Engineer: What is the starting design, and how does it sit? The target is a bacterial nitroreductase family deazaflavin-dependent oxidoreductase.

Target sequence: MTNTAPAPADSPSAAPAVNSNPFNLRVIEEFRANAGRVGGQFAGVRLLLLTTLGARSGLPRTTPLVHLEDGADRLVVFASNGGSPTAPAWFHNLMAAPEATVEVGAERRSVRARLVDEAEHDALWARQIAADPAFADFRERARRAGRTTPLVALERVAPAPEAGGAV

Starting binder sequence: MKFYYYKNGESREEYIRKAAEDLVELVKDDEEALKFFKKTREALDNPELMSDDKQEFIYNLSYAYGLTEEEVKRMFDIAYEELNQ

A model of the two together, with the target as the first chain:
Amino acid sequence: MTNTAPAPADSPSAAPAVNSNPFNLRVIEEFRANAGRVGGQFAGVRLLLLTTLGARSGLPRTTPLVHLEDGADRLVVFASNGGSPTAPAWFHNLMAAPEATVEVGAERRSVRARLVDEAEHDALWARQIAADPAFADFRERARRAGRTTPLVALERVAPAPEAGGAV
Amino acid sequence: MKFYYYKNGESREEYIRKAAEDLVELVKDDEEALKFFKKTREALDNPELMSDDKQEFIYNLSYAYGLTEEEVKRMFDIAYEELNQ
């Protein structure tokens, strides 16, 4: 039985990266090399990689995000962008095309994005702030700027029919 | 990846300078990373130049190092000065 980590493609030509954020690129590299674990300041932090289709570029864009696990089939992410008055790019991408891929640990899963409704919104925030108090400050900054931070549920969907079969 | 983290006894300014050294190391050997860093620093003083990717980068650093947005700006200024030596 083989748990196949993706072998690094030996790519003689470097395809241009759409995302230029060097912090994210470094985190993505470590995440994938270590079955979802990232050290340093992220030790003990629950991270996922969200890959969305760029709404204007049409190219995939992968972003590491802190997440809240909400049952076996639902992950919640916060479109806070640090309390910025504008939403992050991945949020705009998901609103344009809600199907996406998530990597959690060593698993890659297909998800569909759904905005969290008002009934769940505050309870999910309370859970995240209890786990990571920095999120209280992010929420407050956005509120001062007149923005309610959207929360997005990433709900597992059945993968497309498998062409190669899983082992 | 292992970035510098706050130690008891150091001043806030000492910590920000160490975080700036990490930022220099993150970008100095990659021309696209350097370009993105410089554009992000420019956007910190020019909100009309801000983009979602630049804001995300600022947020990543703020969260990872436990810095306020003003401290991230200070971190960028120190790193920029170092990179222009």
């Amino acid at each position: 039985m083989t748990n196949t980590a993706p072998a690094p493609a030996d790519s003689p030509s470097a395809a241009p990266a759409v995302n230029s954020n060097p912090f994210n690129l470094r985190v993505i590299e470590e995440f994938r090399a270590n079955a979802g674990r990232v050290g340093g300041q992220f030790a003990g932090v629950r991270l996922l990689l969200l890959t969305t289709l760029g709404a204007r570029s049409g190219l995939p864009r992968t972003t590491p995000l802190v997440h809240l696990e909400d049952g076996a089939d639902r992950l919640v992410v916060f479109a806070s962008n640090g309390g910025s008055p504008t939403a992050p790019a991945w949020f705009h991408n998901l609103m344009a095309a809600p199907e996406a891929t998530v990597e959690v640990g060593a698993e890659r899963r297909s998800v569909r994005a759904r905005l969290v409704d008002e009934a769940e919104h505050d309870a999910l925030w309370a859970r995240q702030i209890a786990a990571d108090p920095a999120f209280a400050d992010f929420r407050e900054r956005a509120r001062r700027a007149g923005r309610t931070t959207p929360l997005v549920a990433l709900e597992r969907v059945a993968p497309a029919p498998e062409a190669g079969g899983a082992v | 990846m292992k970035f510098y983290y706050y130690k008891n006894g150091e001043s806030r300014e000492e910590y920000i300078r160490k975080a700036a050294e990490d930022l220099v190391e993150l970008v100095k050997d990659d021309e696209e990373a350097l370009k993105f860093f410089k554009k992000t620093r420019e956007a910190l003083d020019n909100p009309e130049l801000m983009s979602d990717d630049k804001q995300e980068f600022i947020y990543n650093l703020s969260y990872a190092y436990g810095l306020t947005e003003e401290e991230v700006k200070r971190m960028f200024d120190i790193a920029y000065e170092e990179l222009n030596q």

Analyst: It is an 85-residue minibinder, and all structures and outcomes here come from computation, not experiment. The binder's F3, L26, A33, F36, F57, L61 and A64 gather around P22 and F23 on a target helix. The binder's third helix supplies much of the interface: Y63 lies among target F42, V66, F135 and F138 and hydrogen-bonds to target D132, while binder D53 forms a salt bridge with target R61.

Engineer: The first round makes the binder swaps L26Y, F36P and Y63R. What happens?

Analyst: The modelled interaction gets much weaker, with no reliable pose. Proline probably disturbs the binder's second helix, and arginine brings charge to a largely hydrophobic patch, but the swaps cannot be judged separately.

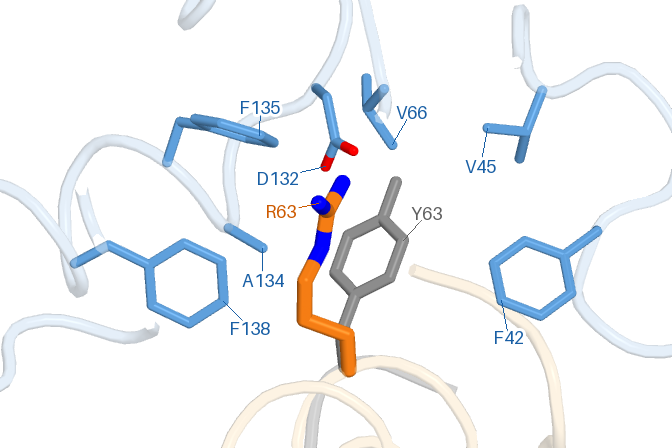
Y63R near target F42, D132 and F138, with the old side chain gray, the new one orange and target residues blue. Throughout, dashed lines are the polar contacts of just the one model drawn; the discussion ignores those that don't recur across predictions.

Engineer: What about L26Y with Y59M?

Analyst: The pair is predicted to diminish binding sharply. Binder L26 normally rests against target P22, F23 and R26, and binder Y59 against target N81, G82 and F138. The variant's placement is too uncertain to show what replaces those contacts.

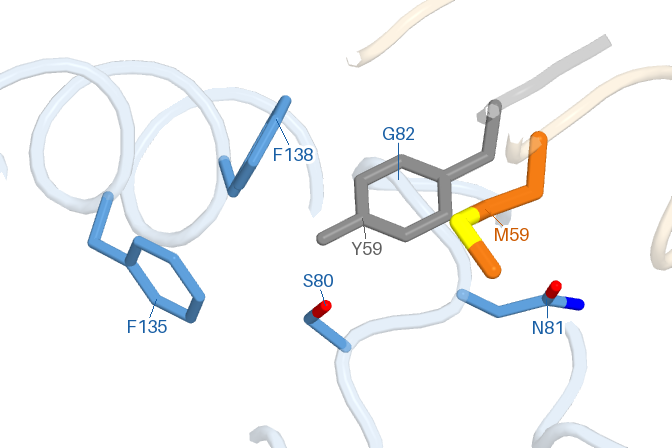
Y59M beside target N81, G82 and F138.

Engineer: And L26M, F36Y and E56D?

Analyst: The modelled interaction gets weaker, and the binder shifts. Methionine keeps only target F23, tyrosine lets go of target S20, and the shorter aspartate loses glutamate's hydrogen bond to target N24. Binder R12 also ends up near target R141, where like charges may repel.

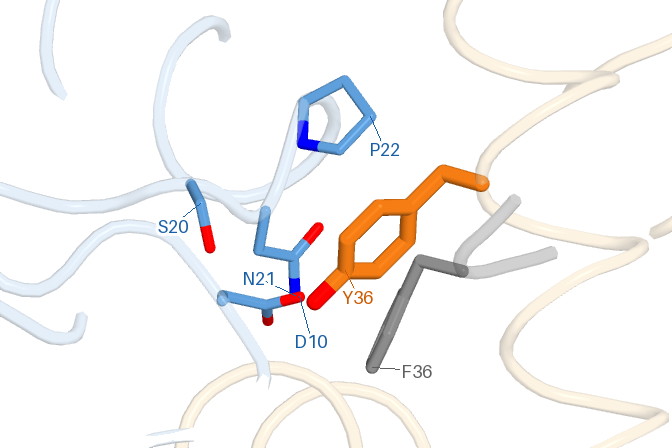
F36Y beside target S20, N21 and P22.

Engineer: How do L26K and D53Y fare?

Analyst: They are predicted to diminish binding greatly, leaving no dependable pose. Lysine puts a charge where leucine covers target P22 and F23, and tyrosine cannot form aspartate's salt bridge to target R61. Either could be costly.

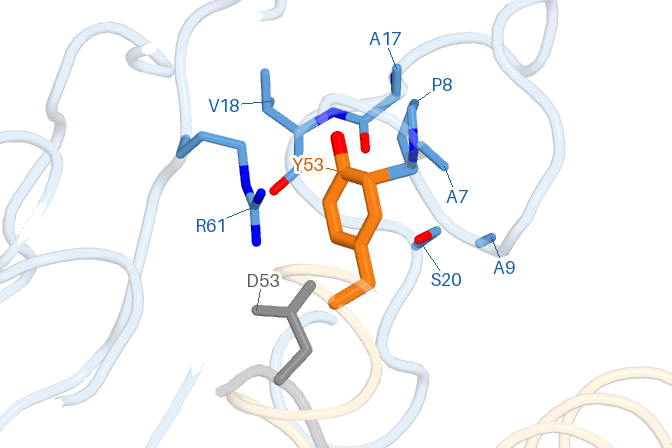
D53Y with target S20 and R61.

Engineer: What comes of F3T, L26V and F57M?

Analyst: The modelled interaction gets weaker, and the pose is uncertain. All three original side chains touch target F23, so shrinking them or removing their rings plausibly thins the cover over it.

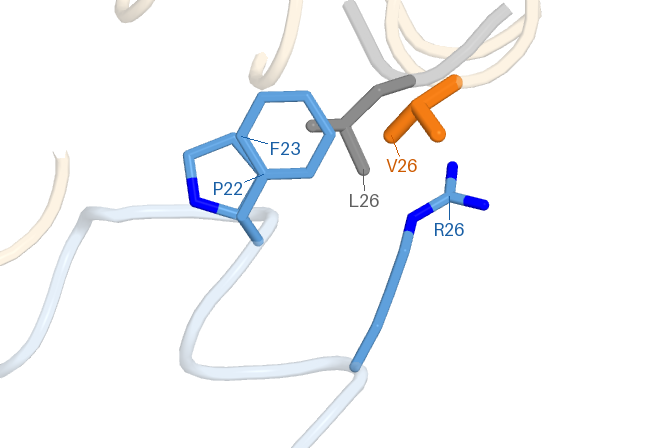
L26V beside target P22, F23 and R26.

Engineer: Next come D53G and A64R.

Analyst: A large loss of binding is predicted, without a trustworthy pose. Glycine gives up the salt bridge to target R61 and tends to loosen helices. Arginine may be too big for alanine's place against target F23 and F42.

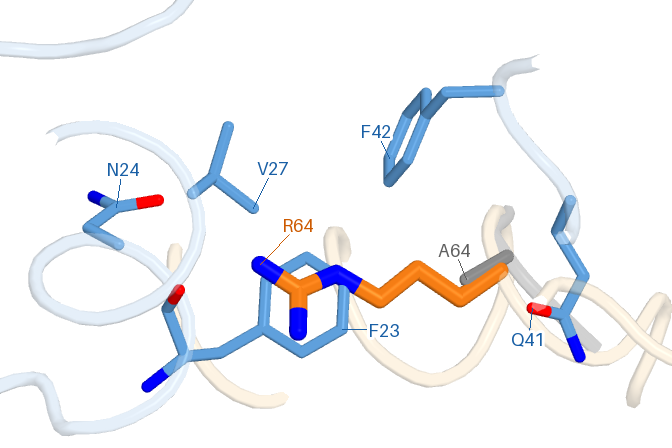
A64R near target F23 and F42.

Engineer: What do F3W, D30S and D52Q do?

Analyst: They are predicted to boost binding, and this becomes the running best. Phenylalanine touches only target F23, whereas tryptophan also reaches target R26, V27, V38 and G39 and hydrogen-bonds to target E30. Its broader ring and NH donor make it the likeliest contributor, though it is not tested alone. Binder position 30 has no lasting contact either way, and Q52 only grazes target A89, which D52 rests against.

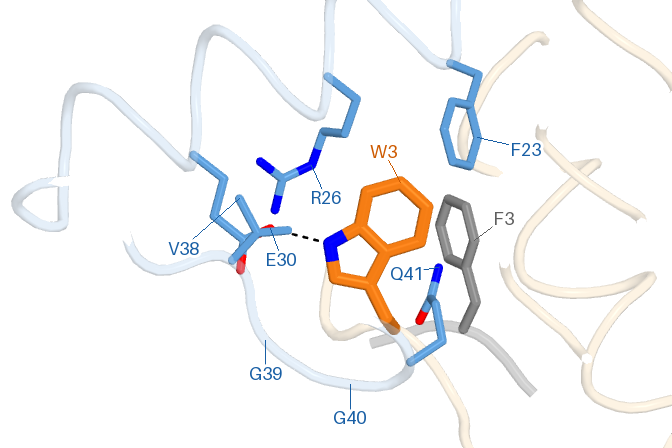
F3W among target F23, R26, E30, V38 and G39.

Engineer: On that new background, what about L26Y and Y63H?

Analyst: The modelled interaction gets far weaker, and no pose is convincing. Histidine is smaller and more polar than tyrosine and may cover target F42, F135 and F138 poorly, but L26Y could also be responsible.

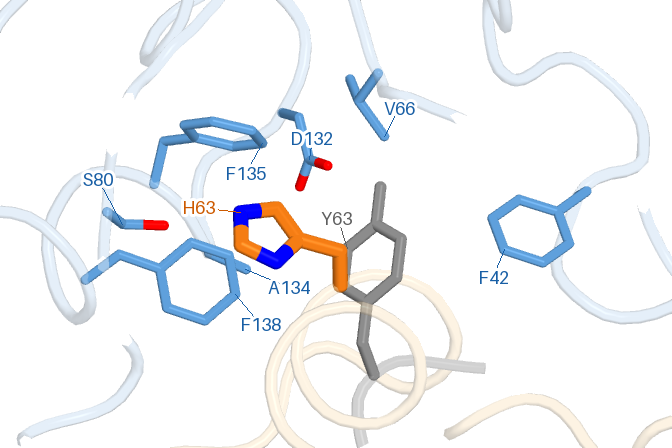
Y63H among target F42, D132, F135 and F138.

Engineer: And Y4S with L61F?

Analyst: The modelled interaction gets stronger, so both swaps enter the running best. Binder Y4 only brushes target Q41, and serine makes no lasting contact. Binder position 61 meets target F23 before and after. Ring against ring may fit better, but the contacts alone do not explain the gain.

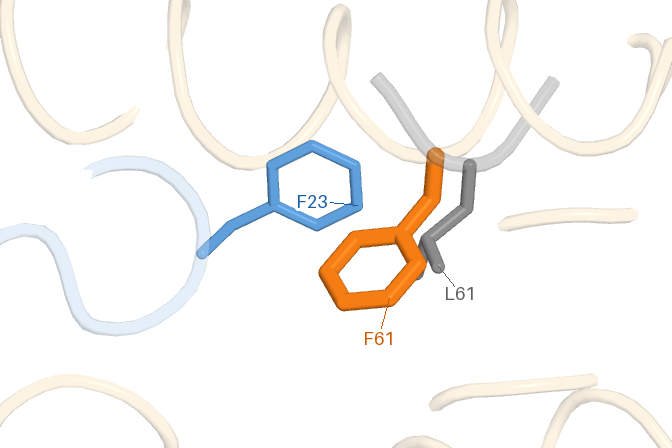
L61F beside target F23.

Engineer: How does the round with Y5D, L26Y and E56M go?

Analyst: It is predicted to diminish binding severely, and the binder has no clear placement. Binder Y5 has little contact to lose, just a touch on target Q41. Methionine cannot replace glutamate's hydrogen bond to target N24, and tyrosine may crowd leucine's site.

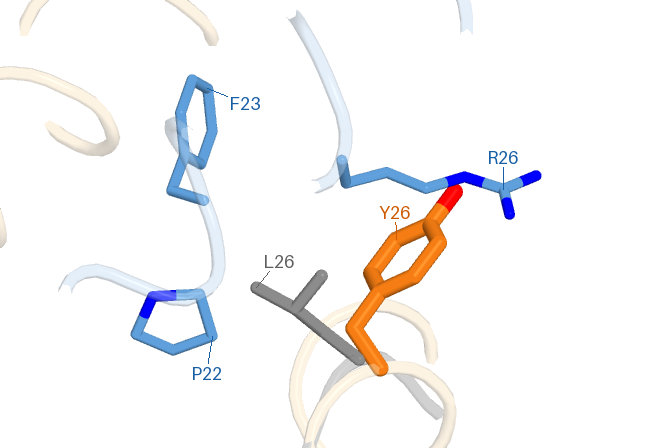
L26Y near target P22, F23 and R26.

Engineer: Suppose L26Y comes with E31R and A33R.

Analyst: The modelled interaction gets much weaker, and the pose moves. Binder Y26 trades leucine's packing for a hydrogen bond to the backbone of target F23. Binder R33 still meets target P22, and position 31 stays out of steady contact. Binder W3 loses target F23, V27 and E30, which suggests the movement disrupts the neighbouring contacts.

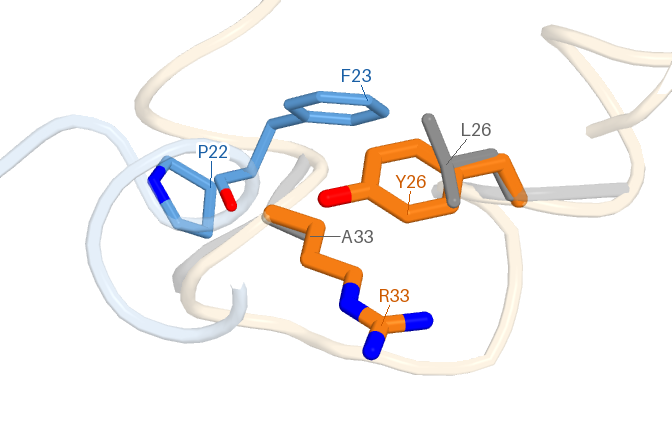
L26Y and A33R beside target P22 and F23.

Engineer: What about L26F and F57M?

Analyst: Together they are predicted to diminish binding greatly. Binder F26 keeps target F23 and R26 but loses P22, while binder M57 keeps target N21 but loses P22 and F23. Uncovering that proline from both positions is a plausible cause.

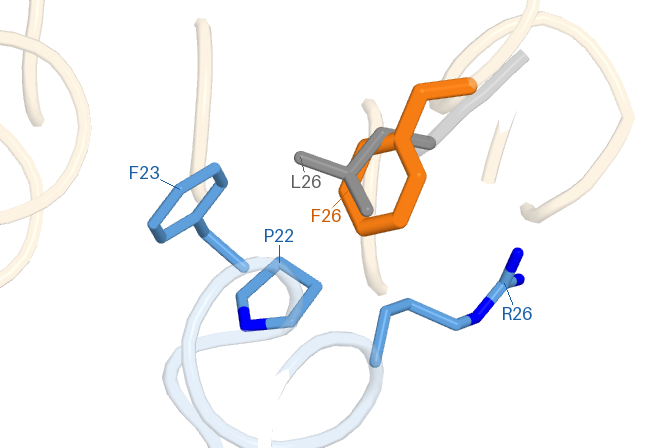
L26F beside target P22, F23 and R26.

Engineer: And A33F, Q55N and Y59F?

Analyst: Predicted binding is about unchanged, so the running best stays. Binder F33 keeps target P22 and adds L25. The shorter N55 loses the hydrogen bonds that glutamine makes to target S84 and T86 in the running best, and binder F59 keeps target G82 and F138 but drops N81. Gains and losses may cancel.

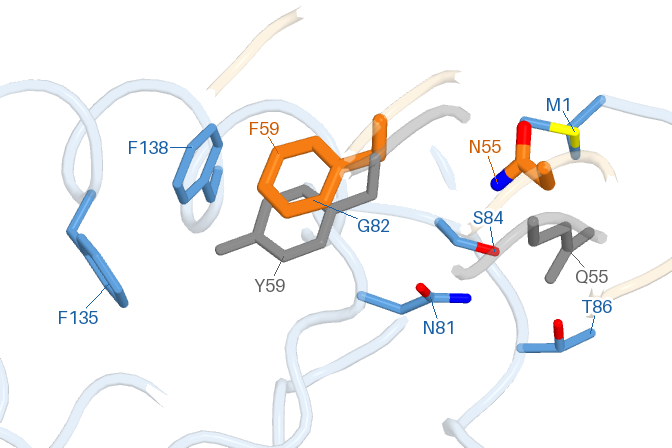
Y59F and Q55N near target N81, S84, T86 and F138.

Engineer: What follows from A33K, Q55L and Y65F?

Analyst: The modelled interaction gets far weaker as the binder shifts. Lysine leaves target P22, leucine cannot hydrogen-bond to target S84 and T86, and binder position 65 loses its faint contacts. Binder W3 also parts from target F23, V27 and E30. Since the previous round tolerates losing glutamine's bonds, that alone seems an unlikely cause.

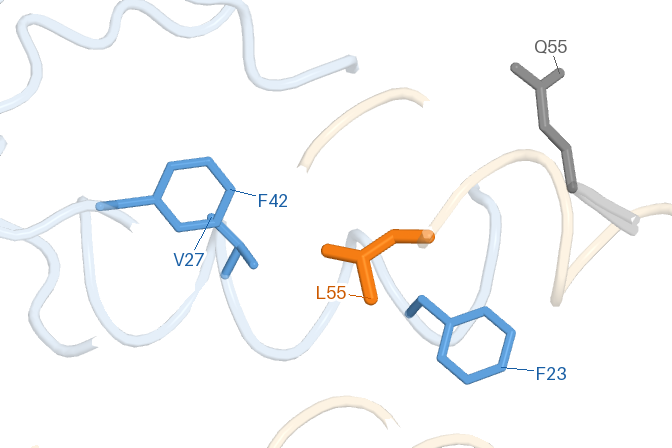
Q55L with target F23, V27 and F42.

Engineer: How about M1N, Y59N and Y63F?

Analyst: The modelled interaction holds roughly level, and the swaps are not kept. Binder N1 leaves target R26, while binder N59 trades packing on target G82 and F138 for hydrogen bonds to target N81. Binder F63 loses target D132 but keeps the hydrophobic contacts, suggesting the ring matters more than the hydroxyl. Binder W3 loses target F23, V27 and E30 here too, so that loss is not always decisive.

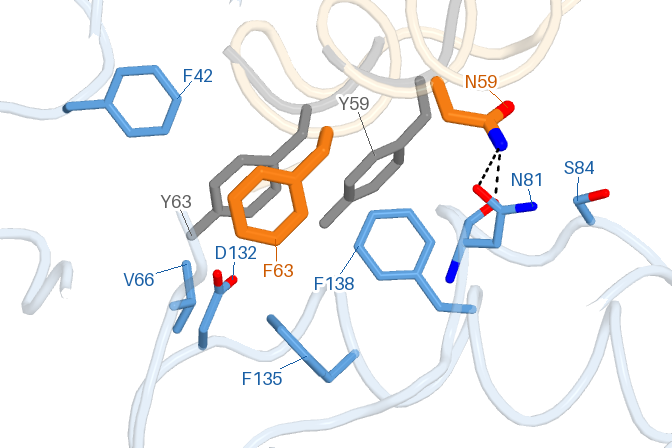
Y63F and Y59N near target F42, N81, D132 and F138.

Engineer: What do W3Y, N60S and F61L give?

Analyst: They are predicted to diminish binding. Tyrosine keeps target F23, G39 and G40 but lacks tryptophan's reach to V27, V38 and F42 and its hydrogen bond to E30. Serine retains asparagine's contacts and adds a bond to target N24, and leucine still meets target F23. The smaller ring at binder position 3 may be to blame, though undoing L61F could contribute.

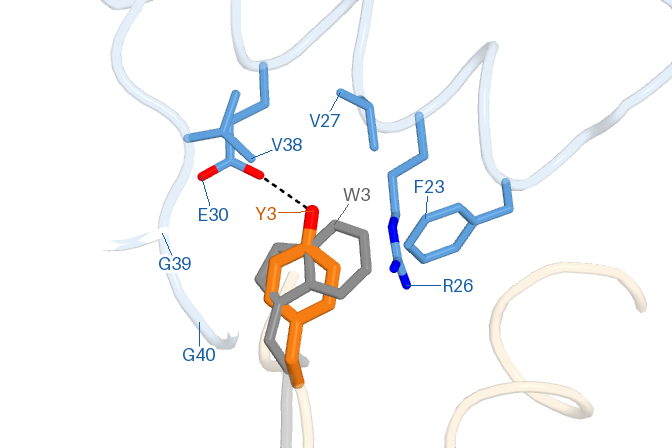
W3Y among target F23, V27, E30 and V38.

Engineer: And M1D, E56F and Y63L?

Analyst: The modelled interaction gets much weaker, with no credible pose. Aspartate replaces a methionine that lies against target R26, phenylalanine cannot hydrogen-bond to target N24, and leucine removes the ring facing target F42, F135 and F138. Their shares of the loss are unknown.

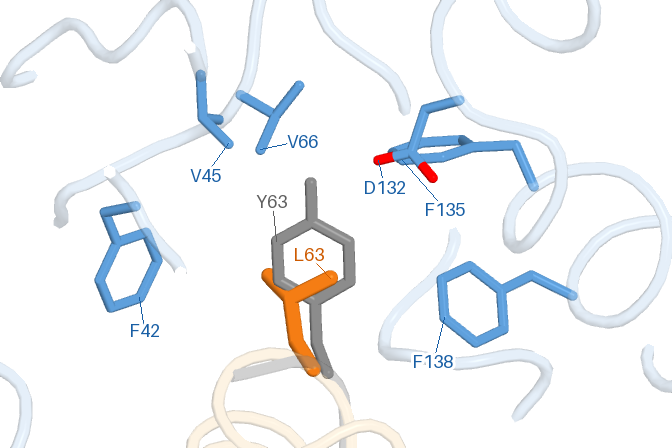
Y63L among target F42, V66, F135 and F138.

Engineer: Which design comes out best overall?

Analyst: The one carrying F3W, Y4S, D30S, D52Q and L61F. Its predicted binding is far stronger than the start's, and its interface is modelled with confidence. In this complex, binder Q52 hydrogen-bonds to target H92 and the backbone of A87.

Final binder sequence: MKWSYYKNGESREEYIRKAAEDLVELVKDSEEALKFFKKTREALDNPELMSQDKQEFIYNFSYAYGLTEEEVKRMFDIAYEELNQ

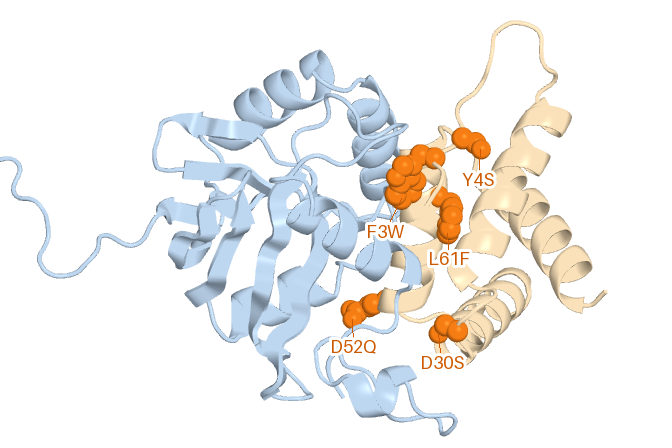
The whole final complex, with the target pale blue, the binder pale orange and side chains that differ from the start as orange spheres.

Engineer: So what does this target want from a binder?

Analyst: The predictions favor close hydrophobic cover over target P22 and F23, from binder L26, F36, F57, F61 and a small A64. They favor tryptophan at binder position 3, reaching toward target V38 and E30, and tyrosine or phenylalanine at binder 63, facing target F42, F135 and F138. Around these, the best design keeps binder D53 paired with target R61, and binder E56 and N60 hydrogen-bonded to target N24 and N21. Binder positions 1, 55 and 59 tolerate some changes.

The predictions argue against replacing binder L26, D53, E56 or F57, putting a positive charge at binder 33 or 64, or using arginine, histidine or leucine at binder 63. Every variant with such a swap has weaker predicted binding, though each also carries other swaps, so the case against any single one is an inference.